# Fitting a nanobody to a tryptophan-centred site on a DUF4829 protein

A tryptophan on a helix, flanked by glutamines and glutamates, is the landmark of this site on a DUF4829 domain-containing protein from Clostridiaceae. The binder was a 112-residue nanobody, numbered sequentially along its chain rather than by an antibody scheme. All structures and binding outcomes here came from computation, and none was measured.

Target: MFTGCTLTGLWYDGEISRKQADEWAEQYEAKEALVLLSNFDVDASGGDGSLNPNSTYTDWNWILVRNSDSEAWTLKTWGY

Starting nanobody: EVQLVESGGGLVQAGGSLRLSCVASGIKKKLPHTAWYRQPPGNERDWVATIQFDRPHYADSVKGRFTVSRDNAKNTLYLQMNSLEPEDTATYYCWDQFYRIWGQGTLVTVSS

This is the structural model for those sequences.
Amino acid sequence: MFTGCTLTGLWYDGEISRKQADEWAEQYEAKEALVLLSNFDVDASGGDGSLNPNSTYTDWNWILVRNSDSEAWTLKTWGY
Amino acid sequence: EVQLVESGGGLVQAGGSLRLSCVASGIKKKLPHTAWYRQPPGNERDWVATIQFDRPHYADSVKGRFTVSRDNAKNTLYLQMNSLEPEDTATYYCWDQFYRIWGQGTLVTVSS
């Protein structure tokens, strides 16, 4: 889906990310959620057609969950 | 069967206002993260505005003119569009991030 996109920033914003994490965990019925923010550039392809070609997206969210401290994070959804 | 249905589109003169609605049906959980996109004729679909846990976000082209809001009791997302310009002409779609679904769209035409 994001082939042709170049990640230019990825970070955790404690104020924004923490506020949303509990609600996403409840929504997905998971023990824990993680919300990351990103910036990325899109090439002429526009990804899978859902992104604008030759554009830059900022503050794009990624939502991950897990059900124990020992599990890997699972990506569930993304976007604004 | 989760569905999003947009309404409120129509023809409006430049400088005018419209309020769009997006009603969600068939949902079993809250929709805390929903957004408006638009597709101008012959162009690609552009992000317009998102409401995320009551926090609104806007594309630069609409900041100060458009306001997104949500009524959780009615499962309805709103887009208040003021100071409309011909460049705002598009089919407007709502999008839900949890279900990853689109509505069918509502046409807004802004005439000079």

That tryptophan is the target's W24. Its helix also carries E23, Q27 and Y28, and the site extends to T77 through Y80 at the target's C-terminus. Edits always refer to the nanobody.

## Candidate 1: R100W

In CDR3, R100 packed against the target's W78. Introducing R100W was predicted to leave binding about intact. The variant could not be placed with confidence, so there was no evidence that the two tryptophans stacked. The starting design stayed.

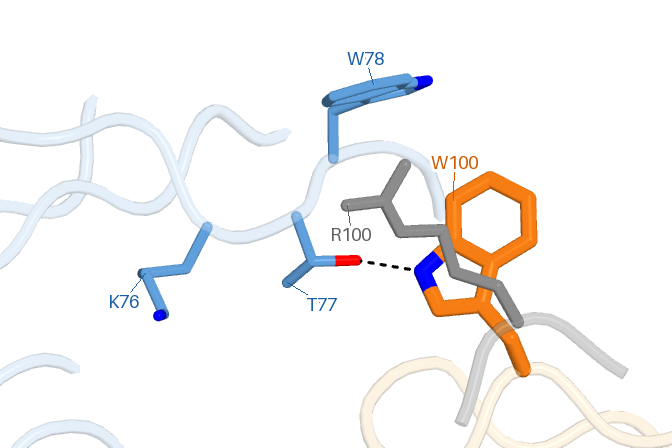
R100W near target K76, T77 and W78, with the old side chain gray, the new one orange and target residues blue. In every panel, a dashed line is a polar contact in that particular model; the text goes by what most predictions agree on, which may be fewer bonds.

## Candidate 2: R55Q and F98N

R55 in CDR2 only grazed the target's I16, K19 and Q20, while F98 in CDR3 lay against its W24, Q27 and Y28. Incorporating both edits reduced predicted affinity and left no reliable pose. A small amide may cover that aromatic patch poorly, though R55Q could share the blame.

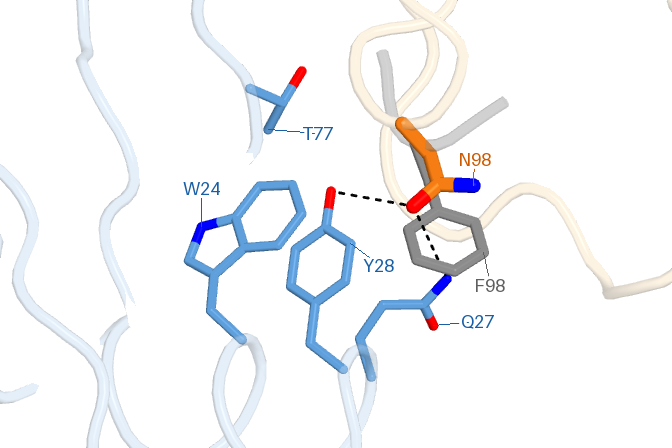
F98N with target W24, Q27, Y28 and T77.

## Candidate 3: H33I and F53Y

H33 in CDR1 packed on the target's W24 and Y80 and hydrogen-bonded to the Y80 backbone. F53 in CDR2 rested on target Q20, E23 and W24. With both edits, the model showed steady binding, and neither was kept.

I33 made no lasting contact, and Y53 retained only Q20. New contacts may have compensated: the nanobody's W47 reached target N52 and Y57, and its H57 met target Y80.

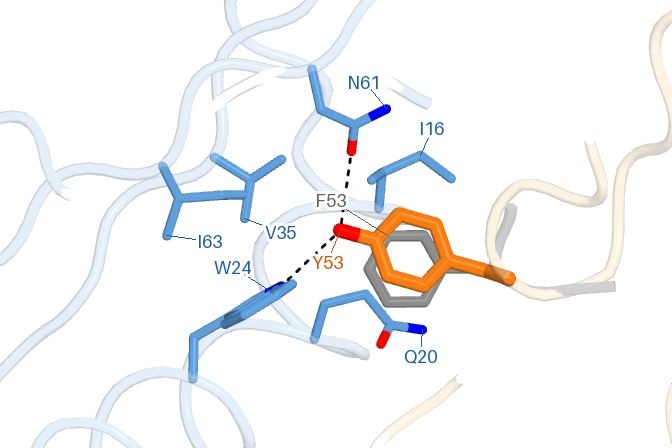
F53Y, with the old binder laid onto the new pose, near target Q20, W24, N61 and I63.

## Candidate 4: P32L and H33Q

In CDR1, P32 barely reached the target's Q27, while H33 held target W24 and Y80. The P32L/H33Q variant was predicted to bind more avidly than the starting design and became the best design so far.

L32 packed against target E23, W24 and Q27, and Q33 hydrogen-bonded to target N61 and the G79 backbone. Leucine plausibly filled space that proline left open, while glutamine offered a flexible polar reach. Their contributions could not be separated.

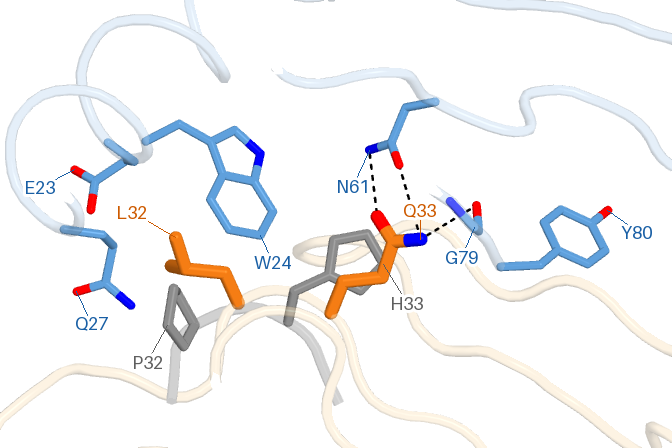
P32L and H33Q among target E23, W24, Q27, N61, G79 and Y80.

## Candidate 5: F53V and F98S

Both phenylalanines touched the target's W24, with F53 also on Q20 and E23, and F98 on Q27 and Y28. This variant was a worse predicted binder than the best design so far. Its pose was uncertain, perhaps because shrinking both rings removed much of the packing along the helix.

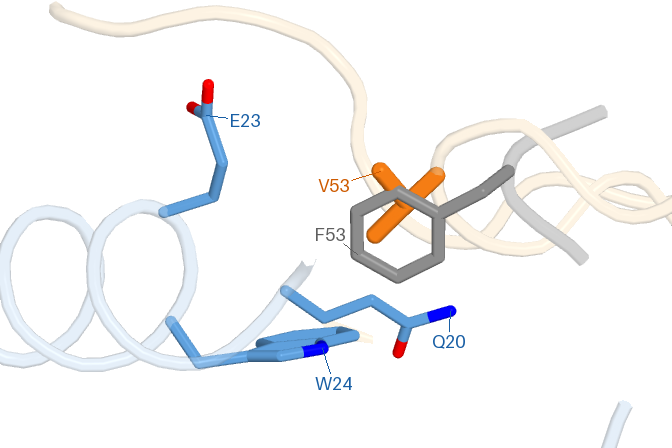
F53V beside target Q20, E23 and W24.

## Candidate 6: R55N and F98V

R55 now formed a salt bridge with the target's D59, and F98 still covered target W24, Q27 and Y28. Introducing R55N and F98V lowered predicted binding, with no dependable pose. Asparagine lacks the charge and valine the broad flat face, so either loss could have mattered.

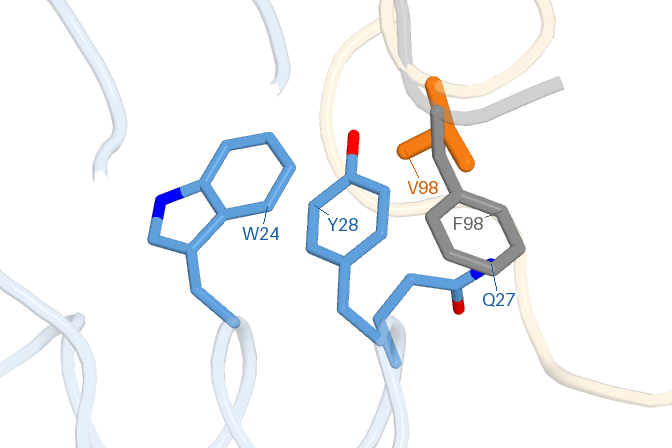
F98V beside target W24, Q27 and Y28.

## Candidate 7: K30P and L32F

K30 in CDR1 made a salt bridge to the target's E23 and a backbone hydrogen bond to its Q27. L32 packed on both and on W24. Incorporating these edits reduced computed affinity.

P30 only brushed Q27, F32 kept W24 and Q27 but lost E23, and the nanobody's F53 slipped off W24. Proline has no backbone NH and constrains a loop, while phenylalanine may have crowded the helix.

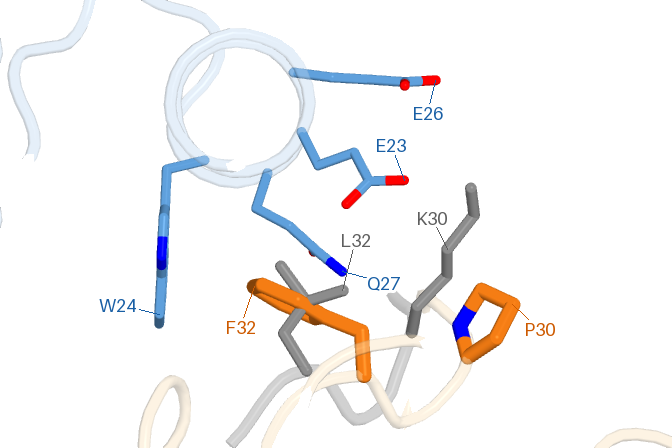
K30P and L32F along target E23, W24, E26 and Q27.

## Candidate 8: F98S

Here the ring lying on the target's W24, Q27 and Y28 was the only thing changed. The model gave looser binding and no trustworthy pose. Serine at 98 was thus costly by itself, probably because it is too small and polar to cover that patch.

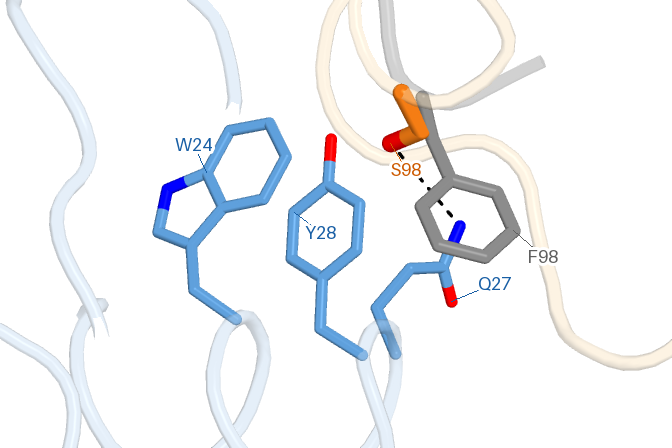
F98S facing target W24, Q27 and Y28.

## Candidate 9: L32E

L32 nestled against the target's E23, W24 and Q27. The L32E variant was expected to bind less avidly than the best design so far. No clear pose emerged, but a carboxylate would plausibly be repelled by E23 and be costly to bury against tryptophan.

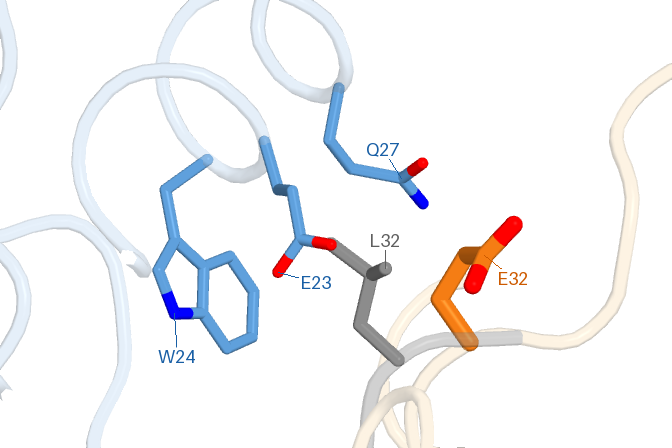
L32E near target E23, W24 and Q27.

## Candidate 10: K30T

K30 paired with the target's E23 through its side chain and with Q27 through its backbone. The K30T variant was a better predicted binder and became the best design so far.

T30 kept the backbone bond but gave up the salt bridge. The nanobody's K28 took over from K29 in pairing with target E29, while K29 gained packing on target E26, and Q33 on target W24. Threonine may have let the loop settle better, and exposed salt bridges often contribute little.

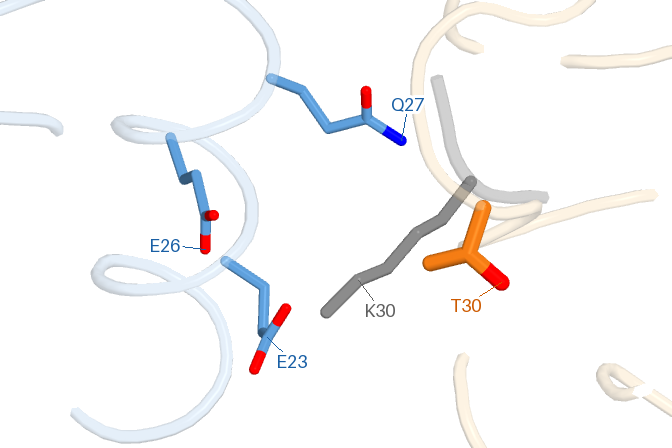
K30T beside target E23, E26 and Q27.

## Candidate 11: K29N and Q33I

In CDR1, K29 packed on the target's E26 and Q27. Q33 touched target W24 and hydrogen-bonded to N61 and the G79 backbone. Introducing both edits sharply lowered predicted binding and left the pose unresolved.

The pair removed a positive charge near target glutamates and a hydrogen-bonding side chain. Isoleucine at 33 had appeared in the neutral candidate 3, in a different background, so it cannot simply take the blame.

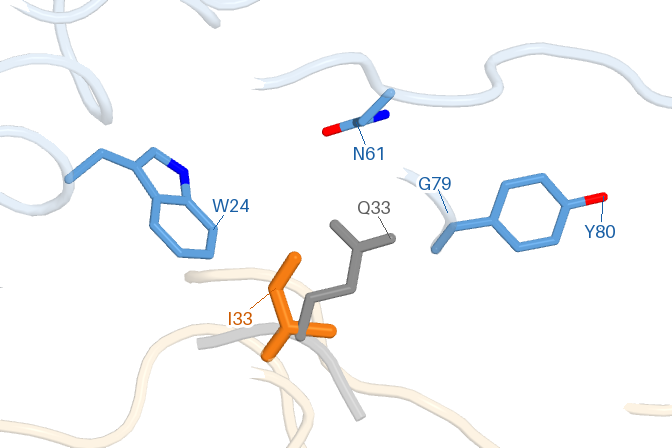
Q33I among target W24, N61, G79 and Y80.

## Candidate 12: F98Y

This edit added just a hydroxyl to the ring packed on the target's W24, Q27 and Y28. Incorporating it greatly reduced predicted affinity, with no credible pose. Being aromatic was apparently not enough: the hydroxyl may have lacked room or a hydrogen-bond partner.

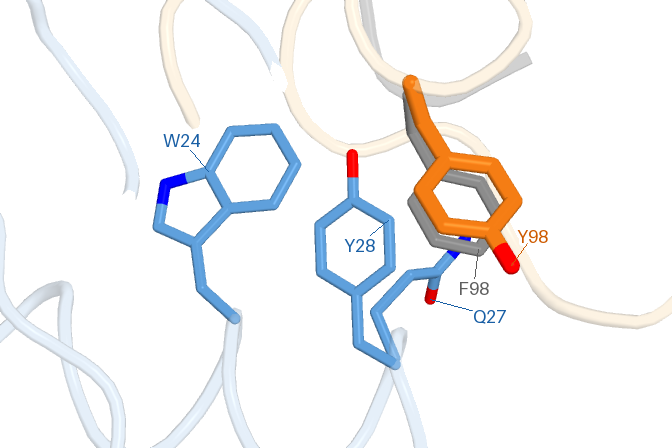
F98Y against target W24, Q27 and Y28.

## Candidate 13: A35R

A35, at the end of CDR1, made only glancing contact with the target's Y80. With arginine there, the model showed much looser binding and could not settle on a pose. A long, charged side chain probably did not fit beside Y80.

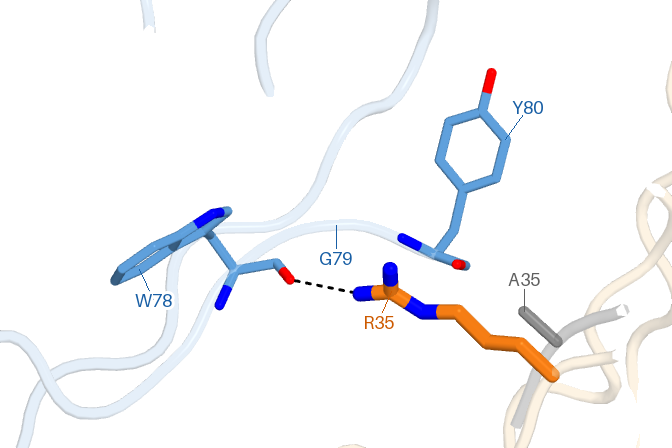
A35R near target W78, G79 and Y80.

## Candidate 14: A59D

The nanobody's A59, in CDR2, hardly touched the target's N52. The A59D variant was predicted to bind far less avidly than the best design so far.

The aspartate found no stable partner. The nanobody's W47 lost target Y57 and its K28 lost target E29, while Q33 gained target Y80. An unpaired charge may have been costly, but these shifts do not explain so large a drop.

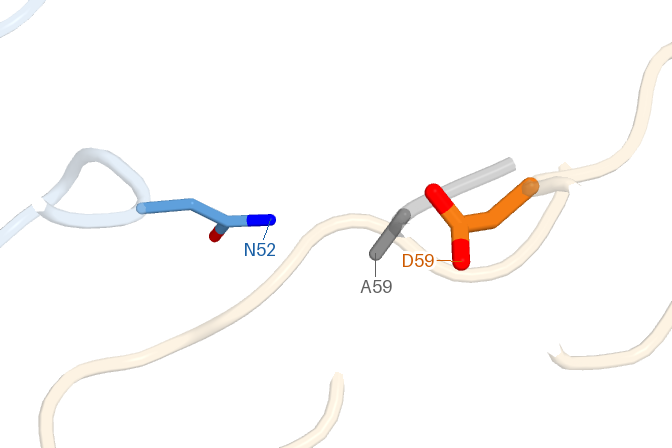
A59D near target N52.

## Candidate 15: K29P and R55H

K29 lay along the target's E26 and Q27, and R55 paired with its D59. This variant was a far worse predicted binder, with no convincing pose. Both edits removed positive charge facing an acidic target, and proline may also have distorted CDR1.

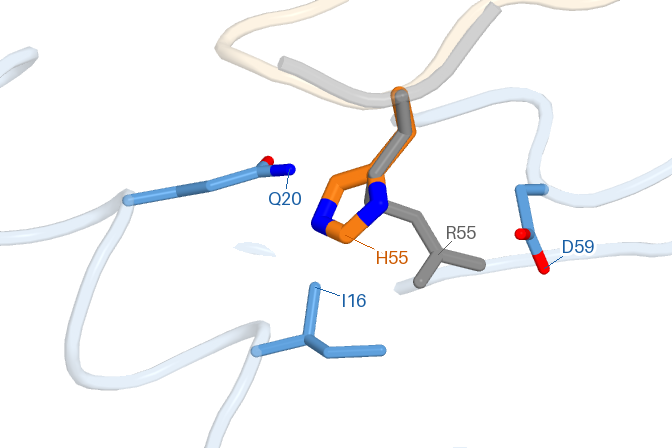
R55H near target I16, Q20 and D59, with the variant laid onto the earlier design's pose.

## Candidate 16: Q97I

Q97 in CDR3 packed on the target's W24, T77, W78 and G79. It hydrogen-bonded to target N61 and the Y80 backbone, and through its own backbone to T77. Introducing Q97I greatly raised predicted binding, and it was kept.

I97 preserved that packing and the T77 bond while shedding the other hydrogen bonds. The nanobody's Q33 moved from target N61 to Y80, and K29 regained target E29. A hollow lined by two tryptophans probably suits a branched hydrocarbon better than an amide, which must give up water to enter.

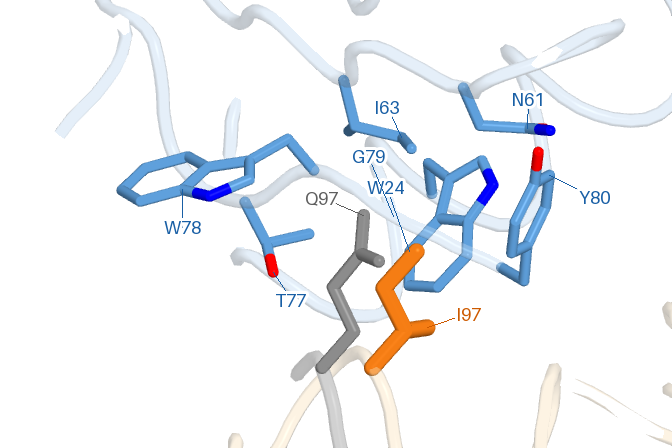
Q97I among target W24, N61, I63 and T77 through Y80.

## What this target wants from a binder

The best design overall carried K30T, P32L, H33Q and Q97I. It had a confidently modelled interface and far better predicted binding than the start.

Final nanobody: EVQLVESGGGLVQAGGSLRLSCVASGIKKTLLQTAWYRQPPGNERDWVATIQFDRPHYADSVKGRFTVSRDNAKNTLYLQMNSLEPEDTATYYCWDIFYRIWGQGTLVTVSS

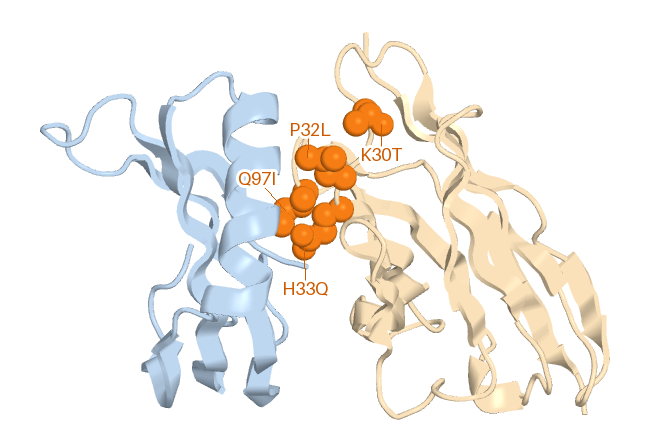
The final complex, with the target pale blue, the nanobody pale orange and side chains that differ from the start as orange spheres.

The predictions favor surrounding the target's W24 with nonpolar side chains: leucine at nanobody position 32, isoleucine at 97 and phenylalanine at 98. Evidence was clearest at 97 and 98, where single edits had large effects. F53 completed that packing, though it was never changed alone.

Around this core, they favor threonine at 30, with its backbone bonded to target Q27, and glutamine at 33, reaching target Y80. Keeping K29 and R55 also looks prudent, although both were only replaced in pairs.

The predictions argue against serine or tyrosine at 98, an acid at 32 or 59, and arginine at 35. They also suggest caution with new prolines in CDR1.